# Designing a minibinder for ribosomal protein L7ae

The target is the 50S ribosomal protein L7ae from a Clostridiaceae bacterium.

Target sequence: MTAKHNKERPVEAEMTPKRVLSFIGLAAKAGKIVAGFDGVSMSIGQKTVKLVIIARDTSPGTAKKIESLCNNEHVPVYRFFEKDAIGDALGKSPKAIVAVTDDNFSKEIANKLDRLIRTMAE

Starting binder sequence: DEEVEERFRRIRESDDDEYRKDALIILAREMLEEGRADEFLAKFADLLEDFSEELFDRFVERYREHDGDDGRLSDAELLEIFIEVVKE

Modelled complex:
Amino acid sequence: MTAKHNKERPVEAEMTPKRVLSFIGLAAKAGKIVAGFDGVSMSIGQKTVKLVIIARDTSPGTAKKIESLCNNEHVPVYRFFEKDAIGDALGKSPKAIVAVTDDNFSKEIANKLDRLIRTMAE
Amino acid sequence: DEEVEERFRRIRESDDDEYRKDALIILAREMLEEGRADEFLAKFADLLEDFSEELFDRFVERYREHDGDDGRLSDAELLEIFIEVVKE
């Protein structure tokens, strides 16, 4: 196997779920994340939500309720990650639903998610 | 802003670790003074992970040690923590 003295940089444009989750954790620490069904539903009604992520293992009924609210308010929705992964990124219990409430963070999270989805489709 | 994007590209492409750290700290402080800490954090903070996964993990670990108001930190406080971690 090749030795590590010819280090390849990790900037091979590889987007991973772990990298996106770490960034969501930073956004949460900065107070730009609302987590949980009740909090996210309320925030959508207050028109402060810029992006929503629904964990893939969220119940269909819960997912449909959030998707409907987001559609009515023209909020982009992503179905990605598991509840446990989201919870771990936030340093909290498992979370089915998270919302991003800041323009700058939401744009970058969307960019990263779009890149991740494109990589998986290729 | 395109000028900021170009400065980050040059930092990322440099082989000089001391230059990279100094240039990143200078850019971070400029944006902090301009009230653009949230923009810096949102757009560029994970560049530490691109050239040092350990630095980004240290940044995460460091800010999780701060409780702040309701476990949250201001954008400026987070950017100052970022700068401290890069300087190490």
């Amino acid at each position: 196997m090749t030795a590590k003295h010819n280090k390849e940089r990790p900037v091979e444009a590889e987007m991973t779920p772990k990298r996106v989750l770490s960034f969501i954790g930073l956004a949460a620490k900065a107070g730009k994340i609302v987590a949980g069904f009740d909090g996210v539903s309320m925030s959508i009604g207050q028109k402060t939500v810029k992006l929503v992520i629904i964990a893939r293992d969220t119940s269909p009924g819960t997912a449909k309720k959030i998707e409907s609210l987001c559609n009515n308010e023209h909020v982009p929705v992503y179905r990605f990650f598991e509840k446990d992964a989201i919870g771990d990124a936030l340093g909290k219990s498992p979370k089915a639903i998270v919302a991003v409430t800041d323009d700058n963070f939401s744009k970058e999270i969307a960019n990263k998610l779009d890149r991740l989805i494109r990589t998986m489709a290729e | 802003d395109e000028e900021v994007e170009e400065r980050f590209r040059r930092i990322r492409e440099s082989d000089d670790d001391e230059y990279r750290k100094d240039a990143l700290i200078i850019l971070a402080r400029e944006m902090l003074e301009e009230g653009r800490a949230d923009e810096f954090l949102a757009k560029f903070a994970d560049l530490l992970e691109d050239f040092s996964e350990e630095l980004f993990d240290r940044f995460v670990e460091r800010y999780r040690e701060h409780d702040g108001d309701d476990g949250r930190l201001s954008d400026a406080e987070l950017l100052e923590i970022f700068i401290e971690v890069v300087k190490e």

Every structure and outcome here reflects a computer model's view of the interface, and none is a laboratory measurement.

## Binder helices 3 and 4

Does S14F+E53D hurt binding? No, predicted binding is essentially unchanged. Binder position 14, in a loop, makes no lasting contact as either residue. E53, in helix 4, only grazes target K18, so the shorter aspartate has little to lose. The starting design remains the parent, the best design so far, on which each mutant is built.

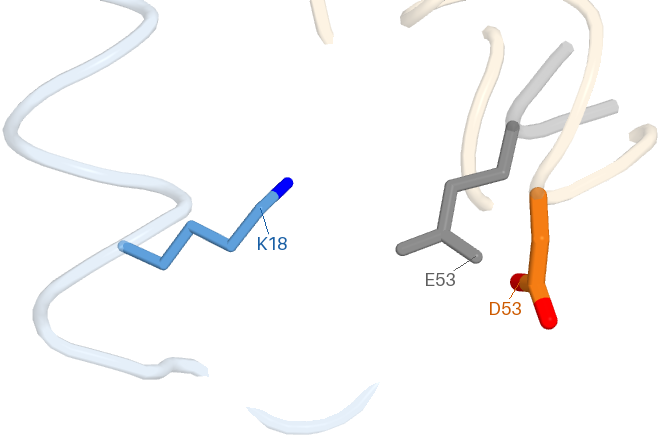
E53D near target K18, with the old side chain gray, the new one orange and target residues blue. These views use one predicted model apiece and draw its polar contacts as dashes; some don't hold up in repeat predictions, and the text doesn't count them.

How would you rate K43E+R64E? Harmful, the model suggests. In the parent, K43 of helix 3 brushes target N104 and E108, while R64 of helix 4 hydrogen-bonds to the backbone of target D88 and A89. The mutant cannot be placed reliably. Both charge reversals put an acid near a target acid, so either could be responsible.

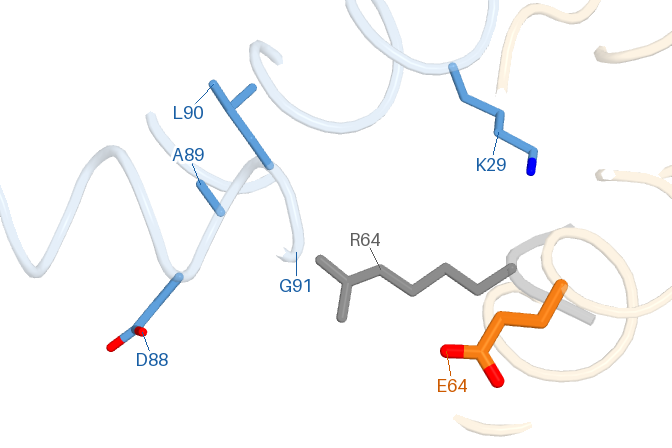
R64E laid onto the parent's pose, near target D88 and A89.

Can you tell whether D50E+R64L compromises binding? Yes, predicted binding suffers, and the mutant's position is uncertain. Glutamate keeps the charge behind D50's salt bridge from helix 3 to target R19, but changes its reach. Leucine, like glutamate before it, cannot donate R64's side-chain hydrogen bonds, a plausible shared cause.

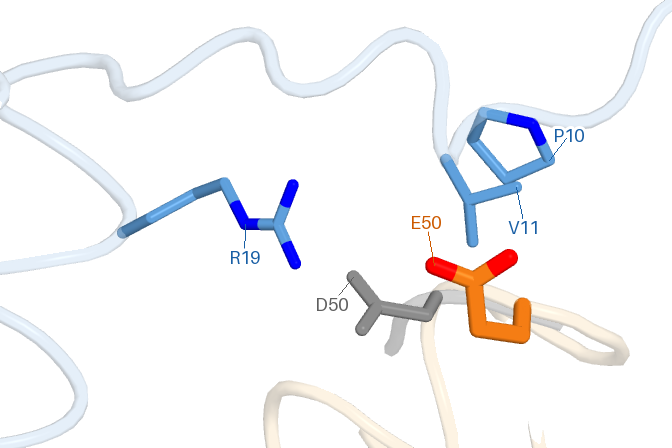
D50E laid onto the parent's pose, near target P10, V11 and R19.

Does E13D+E49K hurt binding? Yes, it is predicted to hurt badly, leaving no dependable pose. E13, in helix 1, only skims target R9, whereas E49, in helix 3, lies against target R19 and forms a salt bridge with it. Lysine would set positive charge against positive charge, making it the likelier cause.

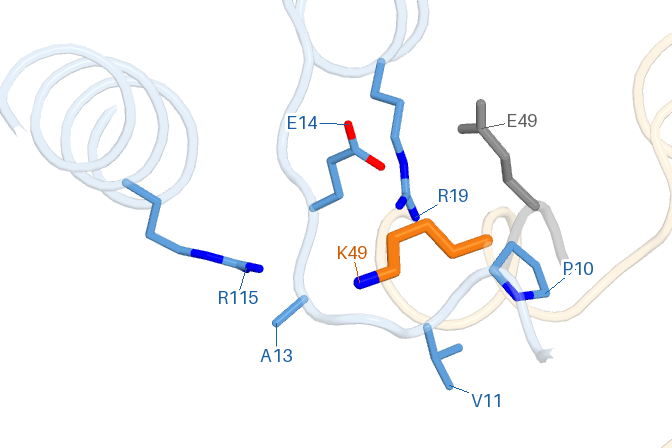
E49K laid onto the parent's pose, with target R19 and R115 among the residues drawn.

## Binder helix 5 and the approach to target K29

What is your rating of R12I+L78F? Very harmful, by prediction, with no clear docking arrangement. R12, in helix 1, has no stable target contact, but L78, in helix 5, nestles against target L26, K29 and A30. A rigid aromatic ring may be too bulky for that spot.

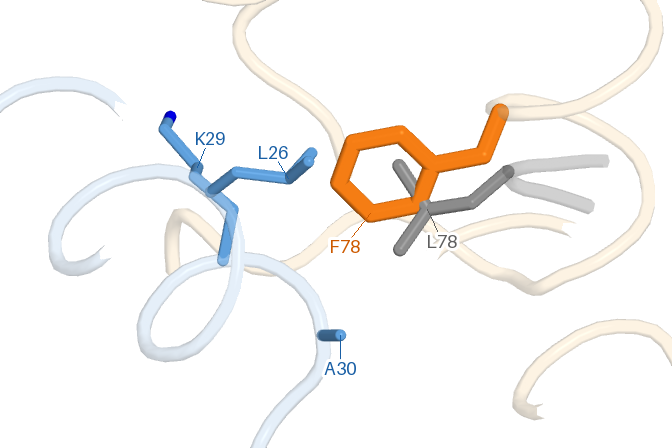
L78F beside target L26, K29 and A30.

Would you say R72N+L78I compromises binding? Yes, severely in the model, which cannot settle on a placement. The parent's loop residue R72 rests on target G31, which the shorter asparagine may not reach. Isoleucine keeps L78's size and hydrophobicity but branches nearer the backbone, so shape may matter there too.

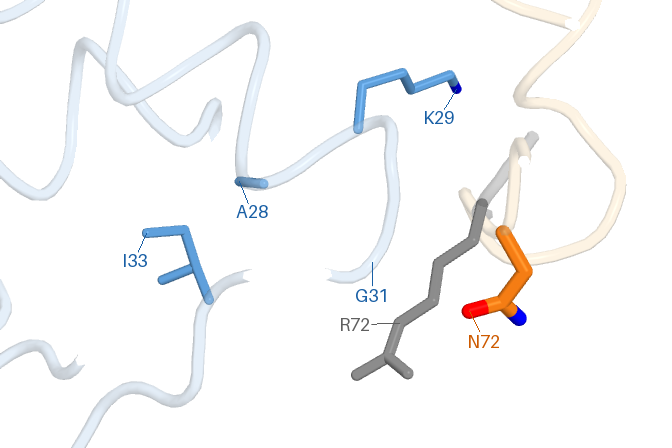
R72N laid onto the parent's pose, near target K29 and G31.

Does F59L+L78D hurt binding? Yes, the predicted loss is large, and no trustworthy pose emerges. F59, in helix 4, and L78 both cover target L26. One substitution shrinks that cover and the other brings a charge onto the nonpolar patch, so both could contribute.

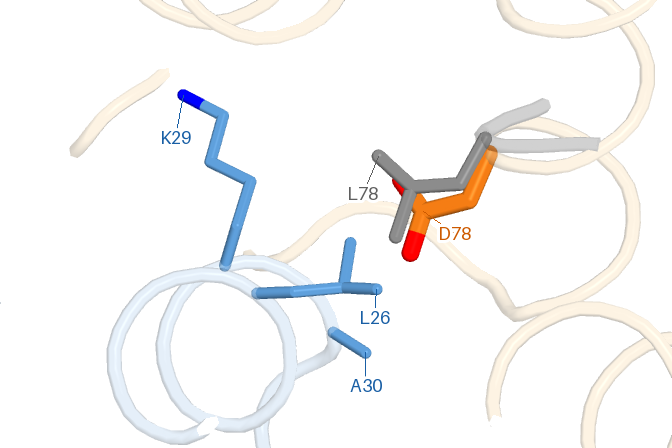
L78D laid onto the parent's pose, near target L26, K29 and A30.

How does K43M+D67N rate? Strongly harmful, according to the model, and the docking is unresolved. K43 has only glancing contact with target N104 and E108, as does loop residue D67 with target K29. Both substitutions remove a charge near an opposite one, but such faint contacts do not explain so large a drop.

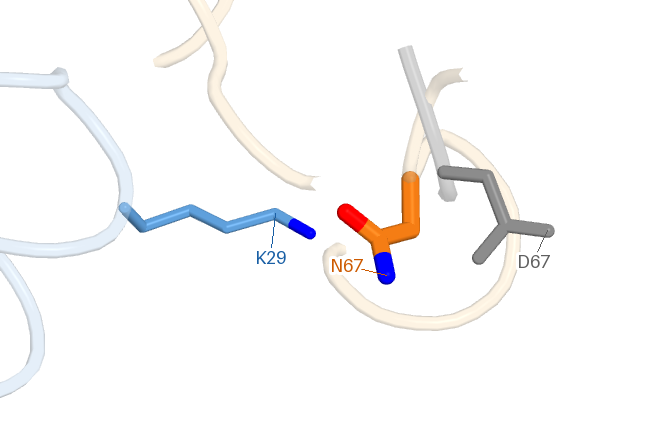
D67N laid onto the parent's pose, near target K29.

Is binding compromised by Y63F+L73E? Yes, heavily, in a prediction that yields no reliable pose. Y63, in helix 4, leans on target L26 and K29 and hydrogen-bonds to the L26 backbone, which phenylalanine's side chain cannot do. Loop residue L73 lies along target K29, joined to it by a backbone hydrogen bond. Glutamate could keep that bond but offers less nonpolar surface. The parent is still the starting design.

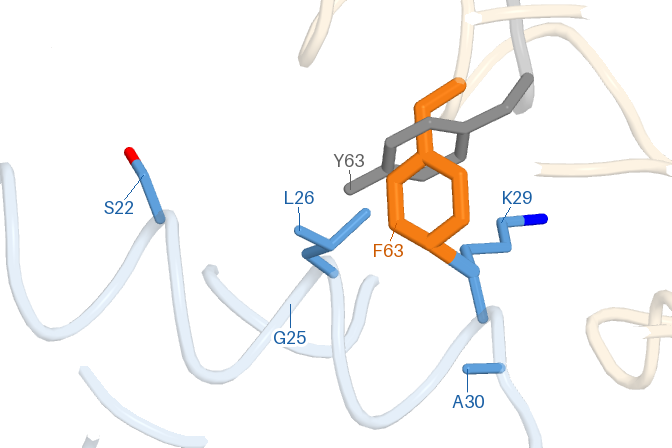
Y63F beside target S22, G25, L26, K29 and A30.

## Binder helix 3 and its surroundings

Does A42P+E49L hurt binding? No, it is predicted to help greatly, and this mutant becomes the parent. Proline keeps A42's contacts with target N104 and F105 and adds E108. Leucine gives up E49's salt bridge but still lies against target R19, probably along its nonpolar stem, so an acid is not essential here.

Nearby, binder L41 now meets target F105 and binder A45 meets target F23. D50 loses its bridge to target R19, and D38 is no longer close to the like charge of target D102, although D46 now approaches target E108. Better hydrophobic seating of helix 3 may explain the gain, which cannot be assigned to either substitution alone.

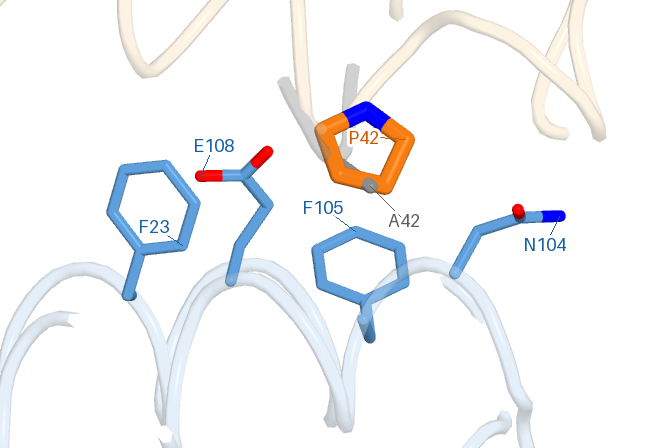
A42P beside target F23, N104, F105 and E108.

How would you judge D46N+E53A? Harmful, the prediction says. Asparagine removes D46's repulsion with target E108, touches that residue, and trades a salt bridge to target K112 for a hydrogen bond. In this parent, however, E53 forms a salt bridge with target R19, which alanine hardly reaches. That loss may outweigh any relief at position 46.

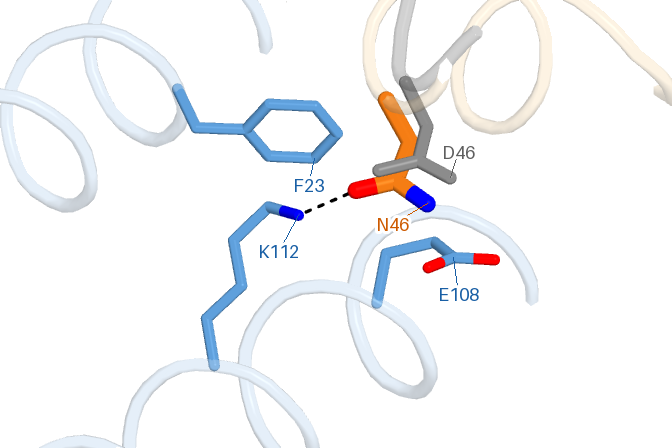
D46N beside target F23, E108 and K112.

Can you tell if D46S+D50T compromises binding? It doesn't; predicted binding strengthens, and this mutant becomes the parent. Serine hydrogen-bonds to both target E108 and K112, where aspartate attracted one and repelled the other. A hydroxyl can both donate and accept, which suits mixed charges. D50 had no lasting contact, but T50 rests on target E12 and makes a backbone hydrogen bond with target A13. Binder D15 also gains contact with target P10. Either substitution could account for the improvement.

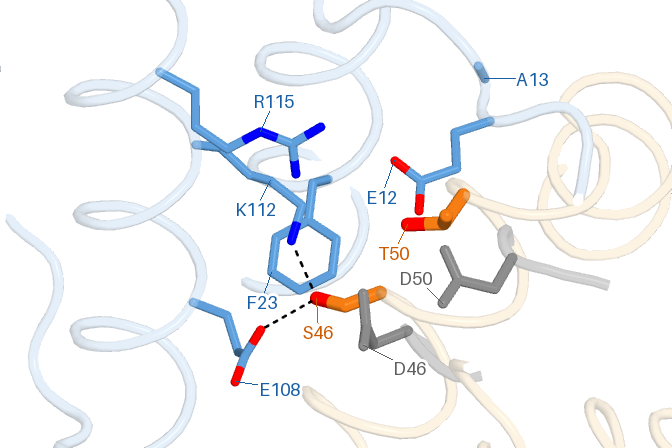
D46S and D50T, with target E12, A13, E108 and K112 among the residues drawn.

Does D69P+R72T hurt binding? No, modelled binding stays about the same, and the parent is retained. Loop position 69 engages the target in neither form. Threonine keeps R72's contact with target G31 and adds K29, while binder D67 gains a salt bridge to K29. The extra contacts bring no clear benefit, but arginine appears dispensable at 72.

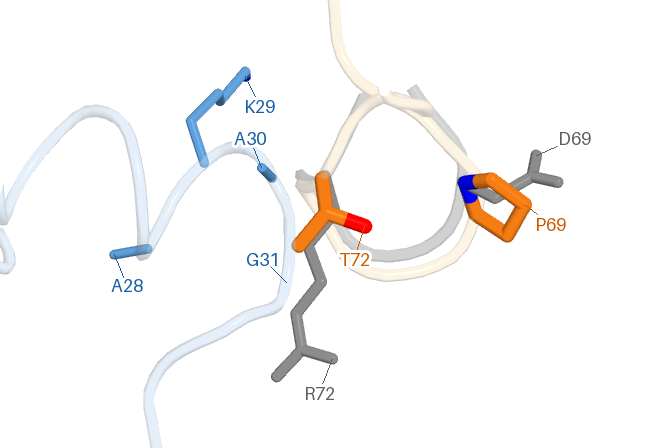
R72T and D69P near target A28, K29, A30 and G31.

What rating fits E13P+S46D? Harmful, in the model's estimate. Aspartate touches target F23 and regains the K112 salt bridge, but again faces the negative charge of E108 in place of serine's hydrogen bond. That fits a preference for serine. Proline could also disturb helix 1, however: position 13's faint contact shifts from target P10 to V11, and binder D15 loses P10.

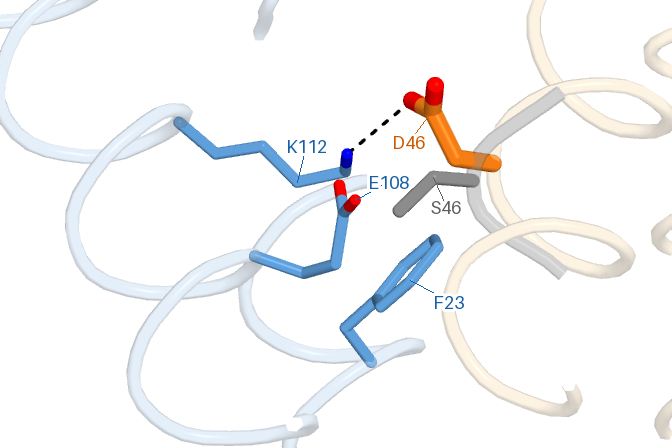
S46D beside target F23, E108 and K112.

Would S46T+E53K compromise binding? Yes, predicted binding falls sharply, and the binder docks differently. In the parent, S46 hydrogen-bonds to target E108 and K112, while E53 lies against target R19 and forms salt bridges with K18 and R19. Now T46 only brushes target A30, and K53 target N104. Repulsion of lysine by the basic pair could drive the move, so threonine's own effect is unclear.

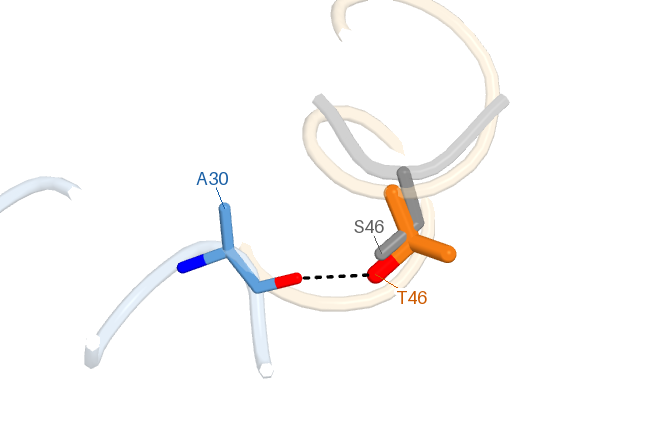
S46T near target A30, with the old binder laid onto the new pose.

## Target residues K18 to A30

Does G71Y+L78W hurt binding? Yes, greatly, as modelled. Tyrosine loses the backbone hydrogen bond from loop residue G71 to target K29. Tryptophan keeps L78's contact with target L26 but loses K29 and A30. Binder F56 gains L26, yet Y63's hydrogen bond to L26, H66's to K29 and L73's packing against K29 all disappear. Added bulk, or the loss of glycine's flexibility, may pry this region open.

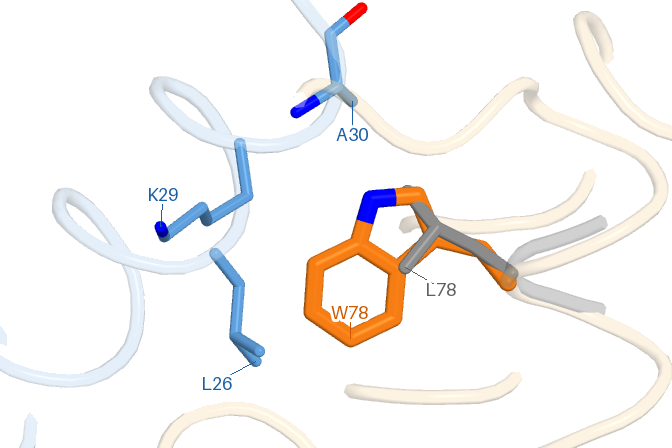
L78W beside target L26, K29 and A30.

How do you rate E39D+E53K? Very harmful, by prediction, and the binder's placement is uncertain. E39, in helix 3, merely skims target N104, and aspartate keeps its charge. Lysine at 53 again removes the salt bridges to target K18 and R19. A large loss with two different partner substitutions points toward that charge reversal.

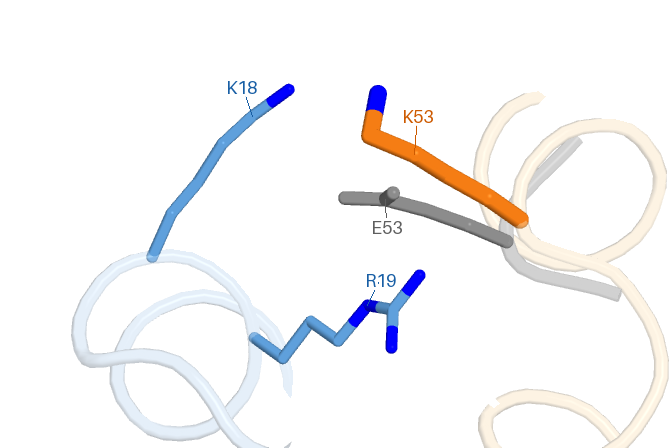
E53K laid onto the parent's pose, near target K18 and R19.

Is K43Q+F59L a change that compromises binding? Yes, predicted binding weakens. Position 43 grazes target E108 as either residue, though glutamine lacks the complementary charge. Leucine at 59 loses the ring's contact with target L26, suggesting it is too short, and binder D15 again loses target P10. The parent stays.

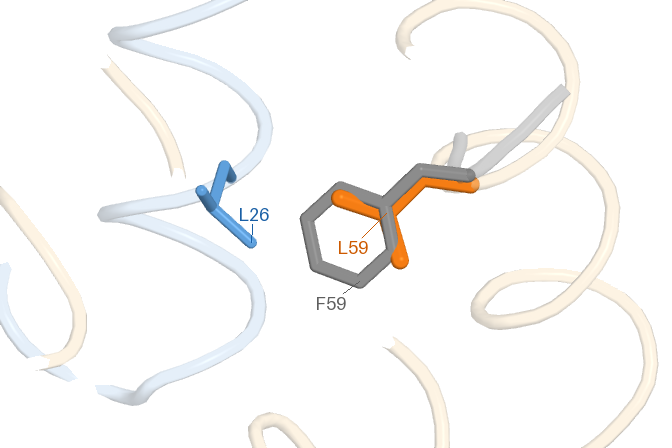
F59L near target L26.

## What this target wants from a binder

The best design carries A42P+D46S+E49L+D50T. It is predicted to bind far better than the start, with a confidently modelled interface.

Final binder sequence: DEEVEERFRRIRESDDDEYRKDALIILAREMLEEGRADEFLPKFASLLLTFSEELFDRFVERYREHDGDDGRLSDAELLEIFIEVVKE

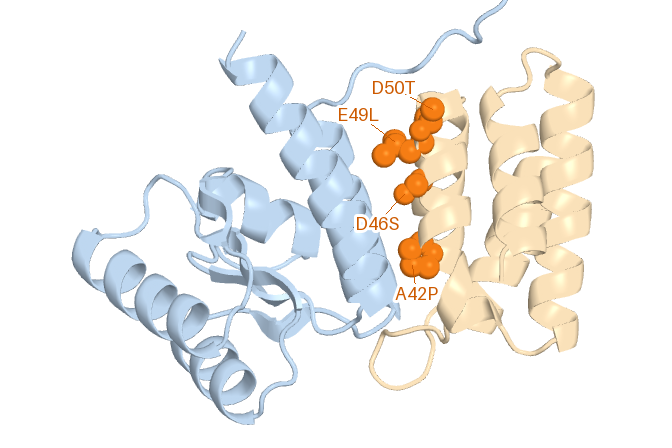
The final complex, with the target pale blue, the binder pale orange and side chains that differ from the start as orange spheres.

Because substitutions came in pairs, preferences at single positions are inferences. On helix 3, the predictions favor nonpolar residues: L41 and P42 against target F105, A45 against target F23, and L49 along target R19. They favor a small, neutral hydroxyl at 46, between target E108 and K112, and threonine at 50, beside target E12 and A13. On helix 4, they favor an acid at 53, facing target K18 and R19.

Around target S22 to A30, the favored design keeps aromatic F56, F59 and Y63, including the tyrosine hydroxyl, and leucine at 73 and 78. Binder H66, G71 and L73 hold target K29 through backbone hydrogen bonds, and binder D75 pairs with target K32.

The predictions argue against lysine at 49 or 53, aspartate at 46, a smaller residue at 59, and bulkier, differently branched or charged replacements for L78. Mutants replacing K43 or R64 also fared worse, for less certain reasons, while binder positions 14, 69 and 72 appear to leave some room for variation.